# Side-chain changes in a minibinder against a Halomonadaceae Bro-N protein

The site on this target, a Bro-N domain-containing protein from Halomonadaceae, poses a problem of mixed chemistry. Leucines, a proline and aromatic rings lie among serines and charged side chains, spread over helices and loops. A binder has to cover the nonpolar surface while leaving the polar groups either a partner or access to water.

Target sequence (possibly one domain of the protein): MNSMIALNFLPQDQINLSHSHEKNELKRYRWLALTFLPFDSSISSLMSAIGLECVRRLLSLQEIARKMELEACIDTDNFEKLPLVKTNSQHFFVVDKTMGYQFLARAEEAAQESCSFYRWLLETNATPELHRTLFDFVTQKDSEYLVLQECREQWSMIRSL

Starting design, a 94-residue minibinder: SEEDLKLVSESDIDLLKFLIEEVMGDIDYLKEEIAKSDDDEKYSEEEKENAKEADKEIKELFKEFKDLKSKKLITKKVYRRLAKKLGKIADLVF

All structures here are models, and every effect on binding is predicted from them rather than measured.

The starting design meets the target mainly through helices 1 and 3. Each variant makes a change to the template, meaning the best design up to that point, and is compared with it.

## 1. Y79V

The Y79V variant is one to drop: it is predicted to bind the target far worse. In the template, Y79 on binder helix 3 rests against target L37. With valine there, the model cannot place the binder reliably. Valine is nonpolar but short, and probably cannot cover the leucine as the ring does.

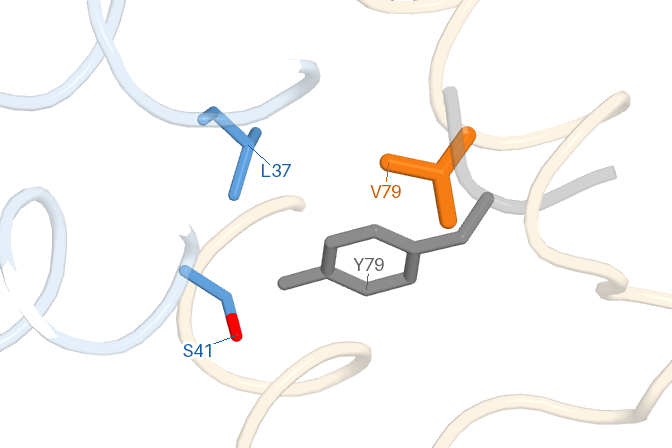
Y79V near target L37 and S41, with the old side chain in gray, the new one in orange and target residues in blue. The close-ups each come from a single predicted structure, whose polar contacts are dashed; the description keeps to bonds found in a majority of the models.

## 2. V23I

As for V23I, the binder ends up with worse predicted binding. V23, on binder helix 1, only grazes target L34, while the longer isoleucine settles against it. Added nonpolar contact would ordinarily help, so the contacts do not explain this loss. Valine stays.

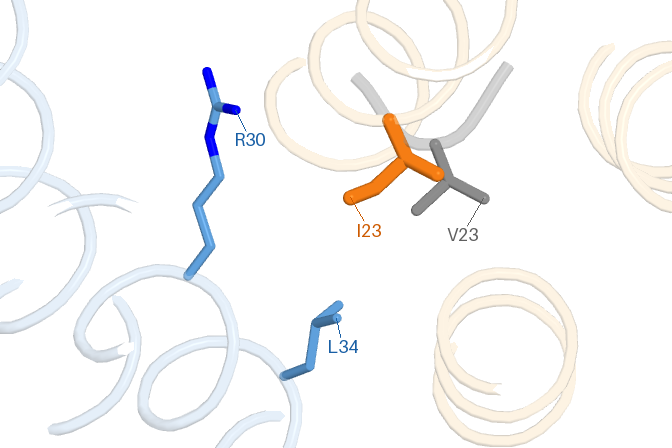
V23I beside target R30 and L34.

## 3. E22Y

Here's the takeaway for E22Y: predicted binding deteriorates sharply. E22 on binder helix 1 lies along target R30 and forms a salt bridge with it. Tyrosine still touches R30, reaches target L84 and hydrogen-bonds to the backbone of target L82. However, it carries no charge, and the salt bridge from binder D26 to R30 disappears too. The new contacts apparently cannot make up for the lost charge pairing.

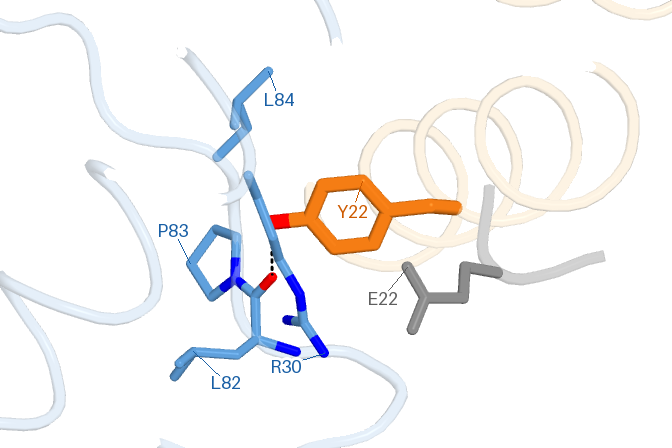
E22Y with target R30, L82, P83 and L84.

## 4. R80L

The R80L variant is set aside, with far worse predicted binding. R80 on binder helix 3 leans on target P38, and the leucine version has no dependable bound arrangement. Leucine might seem a natural partner for proline, but arginine's reach or its positive charge may matter more than nonpolar character.

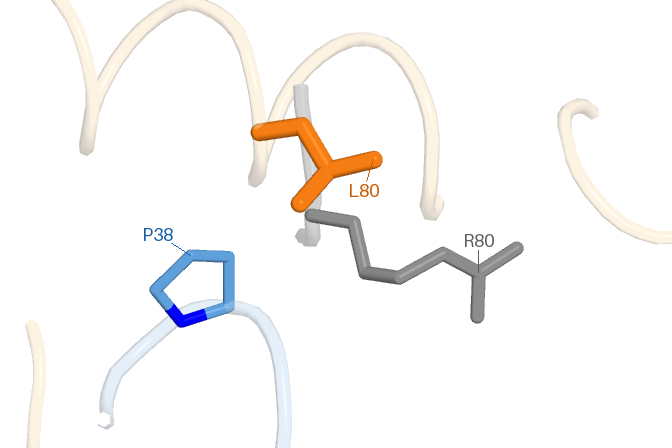
R80L next to target P38.

## 5. L15A

As for L15A, the binder is expected to bind far worse. L15 on binder helix 1 nestles against target L37, S44 and S45. Once it is trimmed to a methyl group, the modelled placement of the binder becomes uncertain. This suggests that the shape of leucine fills an important part of the interface.

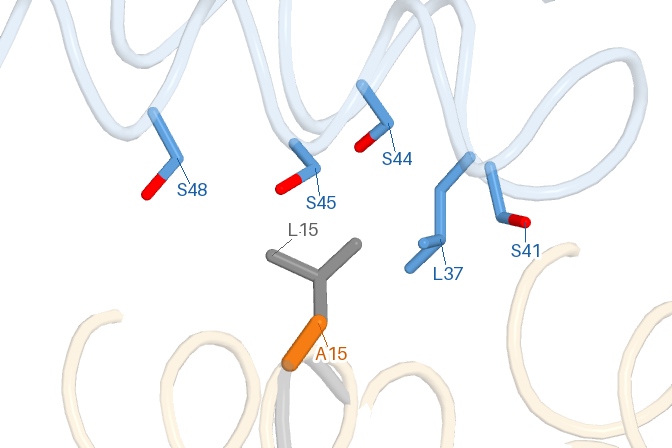
L15A, laid onto the earlier design's pose, with target L37, S41, S44, S45 and S48.

## 6. L86A

The takeaway for L86A is that computed binding falls steeply. L86 on binder helix 3 makes a leucine-to-leucine contact with target L34. The alanine variant gives no trustworthy complex. The smaller side chain probably leaves L34 poorly covered, and it may also loosen the binder's own core.

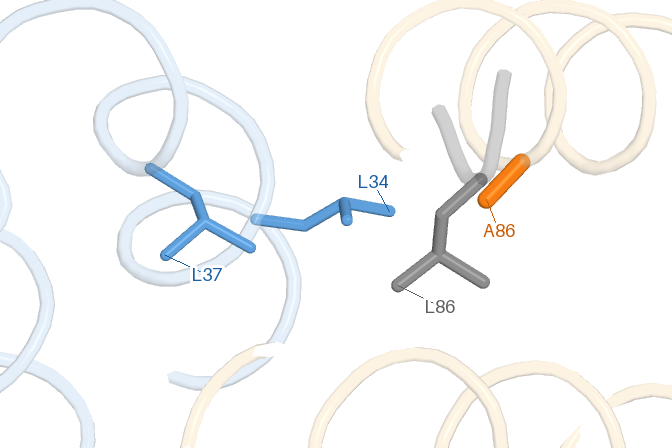
L86A facing target L34 and L37.

## 7. D26Y

The D26Y variant is dropped, as it is predicted to bind far worse. D26 sits one turn from E22 on binder helix 1 and also forms a salt bridge with target R30. With tyrosine, the way the binder docks is left in doubt. Lost charge pairing is a likely cause, as with E22Y, though the bulk of the ring could contribute.

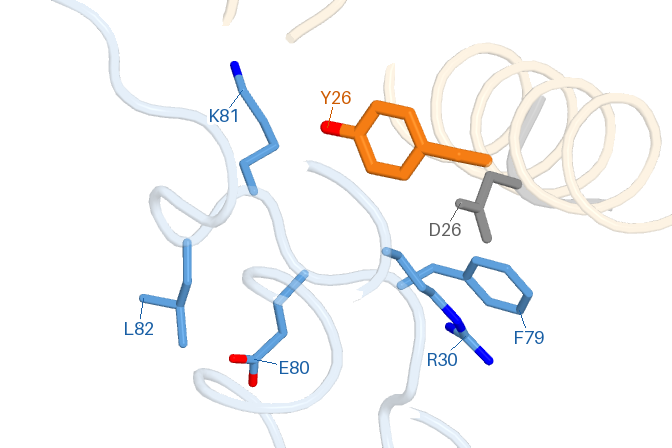
D26Y with target R30, F79, E80, K81 and L82.

## 8. L19I

As for L19I, the binder ends up far weaker in the prediction. L19 on binder helix 1 spans target A33, L34 and L37, whereas isoleucine holds on to L37 alone. The two side chains are isomers, but isoleucine branches closer to the backbone. That shape appears to cover this nonpolar patch less well.

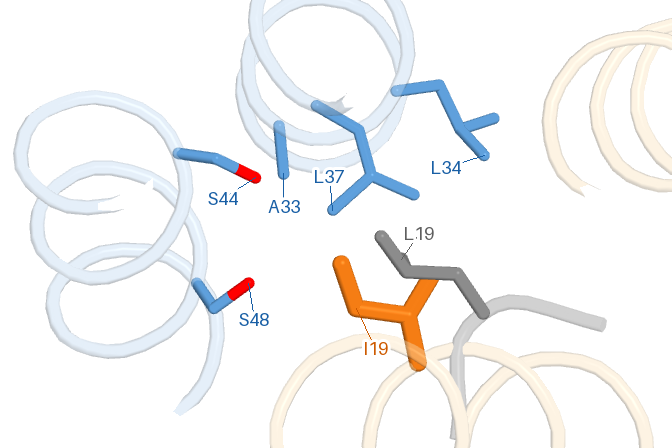
L19I among target A33, L34, L37, S44 and S48.

## 9. Y29H

Here's the takeaway for Y29H: predicted binding improves. On binder helix 1, the old and new rings both lie against F79 in a target loop. Elsewhere, binder E22 loses its close packing with target R30 but keeps the salt bridge. These contacts do not account for the gain, although a smaller, more polar side chain may suit a loop that also carries target D77. Y29H joins the template.

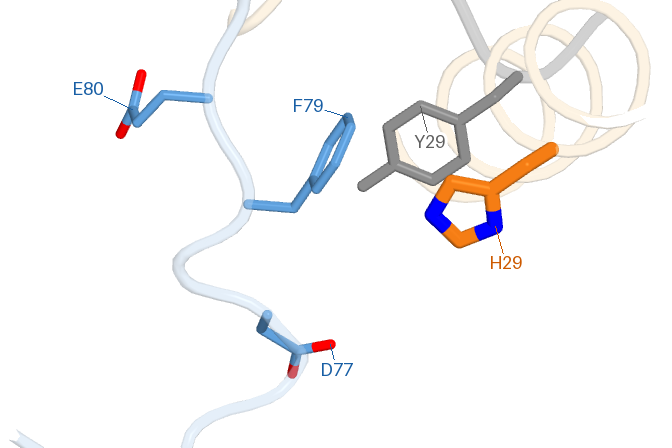
Y29H beside target D77, F79 and E80.

## 10. D91A

The D91A variant is a keeper; it is predicted to bind the target better. D91, late in binder helix 3, only brushes target F92, while alanine sits snugly against the ring. Contacts also appear elsewhere: binder F18 meets target S48, and binder D26 and F94 both close in on target R30.

A methyl group is easier to bury beside an aromatic ring than a carboxylate, which plausibly lets the whole binder seat more closely. The template now carries Y29H/D91A.

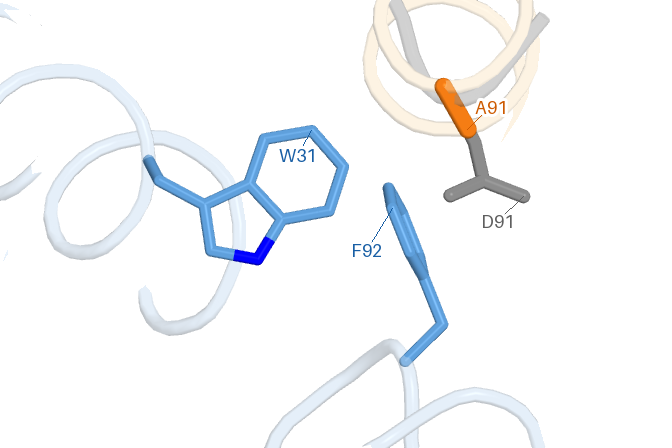
D91A near target W31 and F92.

## 11. F94Y

As for F94Y, the binder is predicted to bind about as well as before. F94, the binder's C-terminal residue, touches target R30, W31, L34 and L82. Tyrosine keeps R30, W31 and L34, and trades the packing on L82 for a backbone-to-backbone hydrogen bond with it.

Binder L19 picks up target L34 and binder A91 picks up target W31, while binder F18 leaves target S48. The gains and losses seem to cancel, and the template keeps phenylalanine.

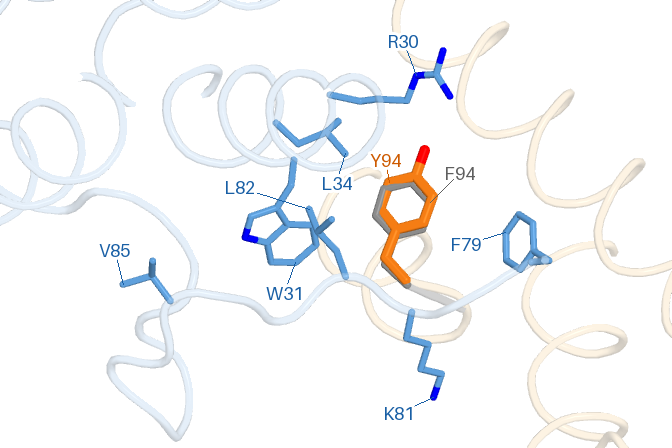
F94Y with target R30, W31, L34, F79, K81, L82 and V85.

## 12. G87Q

The takeaway for G87Q is that modelled binding deteriorates. G87 on binder helix 3 lies just within reach of target F92 and F93. Glutamine presses against target W31 and F92 and hydrogen-bonds to the F92 backbone, but binder D26 loses its packing with target R30. The added bulk may nudge the binder out of its better position. Glycine stays.

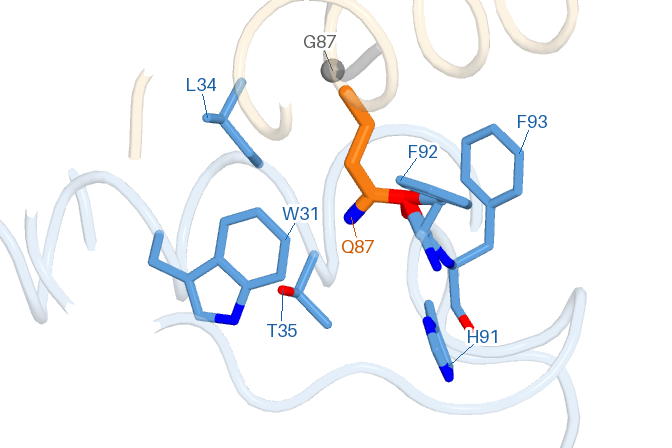
G87Q with target W31, L34, T35, H91, F92 and F93.

## 13. H29N

The H29N variant brings no gain and no loss in predicted binding. In the current template, binder H29 lies against target D77 and F79 and hydrogen-bonds to the D77 backbone. Asparagine makes no lasting contact with the target, so those interactions seem dispensable. The earlier benefit may have come more from removing tyrosine than from adding histidine. The template keeps H29.

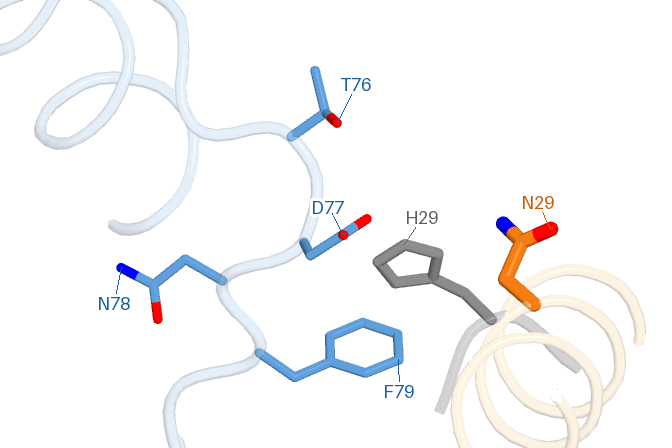
H29N beside target T76, D77, N78 and F79.

## 14. E47Y

As for E47Y, the binder is expected to bind worse. E47 on binder helix 2 has only a glancing contact with target K81, and tyrosine finds no consistent partner. Binder F18 also loses target S48, and binder D26 and F94 lose their packing with target R30. Glutamate may offer a loose attraction to the lysine, though the link to those other losses is unclear. Glutamate stays.

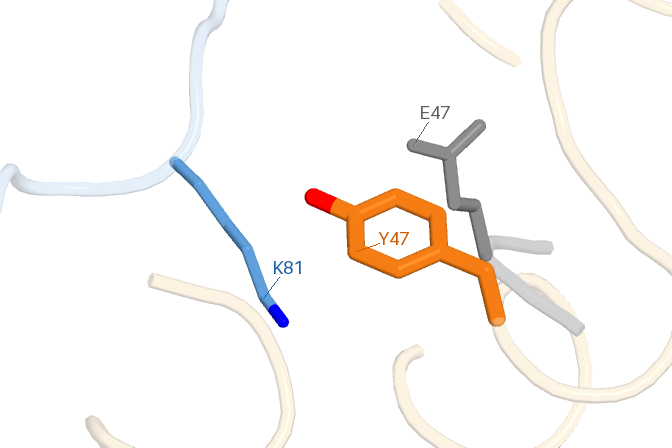
E47Y near target K81.

## 15. R80E

Here's the takeaway for R80E: predicted binding deteriorates greatly. Binder R80 rests on target P38, but the shorter, negatively charged glutamate hardly reaches it. Leucine also fared badly here, so the position seems to need something particular to arginine. These variants do not separate length from positive charge.

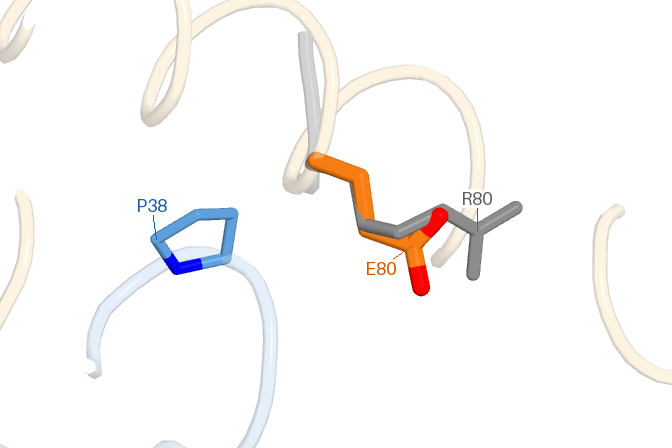
R80E next to target P38.

## 16. L15M

The L15M variant is rejected, with much weaker binding predicted. Binder L15 now contacts target L37, S41, S44 and S45. Methionine is similar in size but unbranched and more flexible, and it leaves the model unsure where the binder sits. Taken with L15A, this suggests that the spot needs leucine's branched shape as well as its volume.

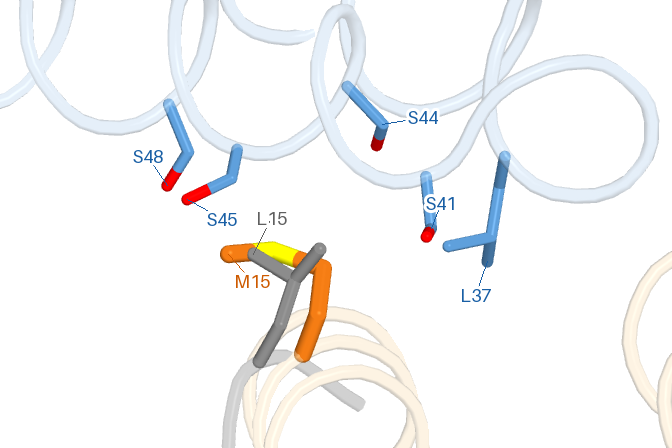
L15M with target L37, S41, S44, S45 and S48.

## 17. L19D

As for L19D, the binder ends up with far worse computed binding. Binder L19 covers target A33 and L37 in the template, and no reliable complex emerges with aspartate. A carboxylate would probably have to shed water there with no countercharge in return. Since isoleucine also did poorly, both shape and nonpolar character appear to count.

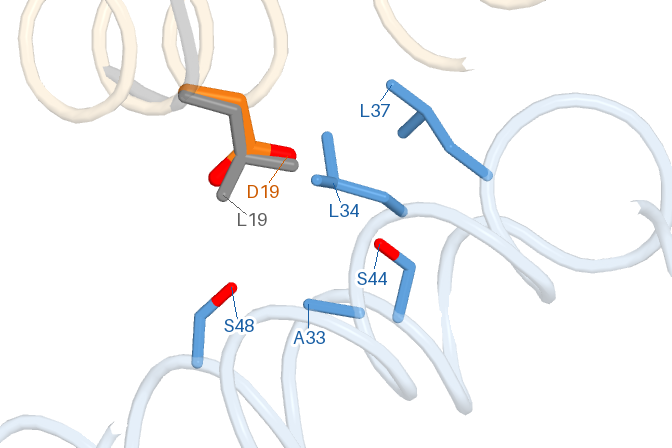
L19D, laid onto the earlier design's pose, with target A33, L34, L37, S44 and S48.

## The resulting design

The best design overall carries Y29H/D91A. It is predicted to bind far better than the starting design, and its interface is modelled with confidence.

Final sequence: SEEDLKLVSESDIDLLKFLIEEVMGDIDHLKEEIAKSDDDEKYSEEEKENAKEADKEIKELFKEFKDLKSKKLITKKVYRRLAKKLGKIAALVF

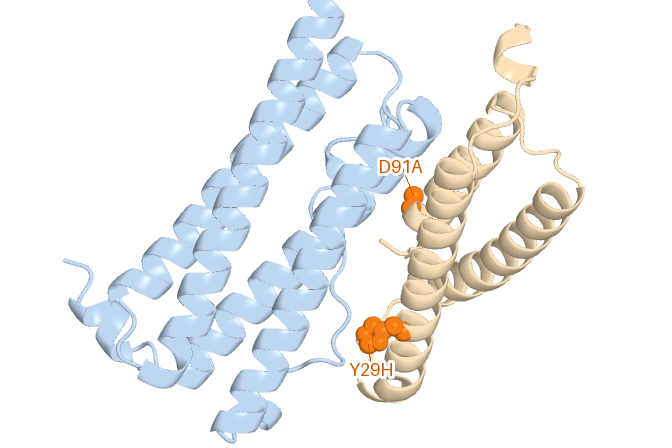
The whole final complex, with the target in pale blue, the binder in pale orange and the side chains that differ from the start as orange spheres.

## What this target wants from a binder

The predictions favor a closely fitted nonpolar cover over target A33, L34, L37 and P38. On the binder, that means leucine at 15, 19 and 86, tyrosine at 79 and arginine at 80. Even conservative swaps at 15 and 19 are predicted to cost a great deal.

They also favor acidic side chains at binder 22 and 26, paired with target R30. Binder 91 does better with a small nonpolar side chain against target F92 than with aspartate. There is more freedom at binder 29, where asparagine matches histidine, and at 94, where either phenylalanine or tyrosine serves.

The changes to avoid, according to the models, are those that shrink the nonpolar anchors, put a charge among them, or trade an acid near target R30 or K81 for tyrosine. Binder V23 and G87 are also best left small, since the larger replacements gain local contacts and still lower predicted binding.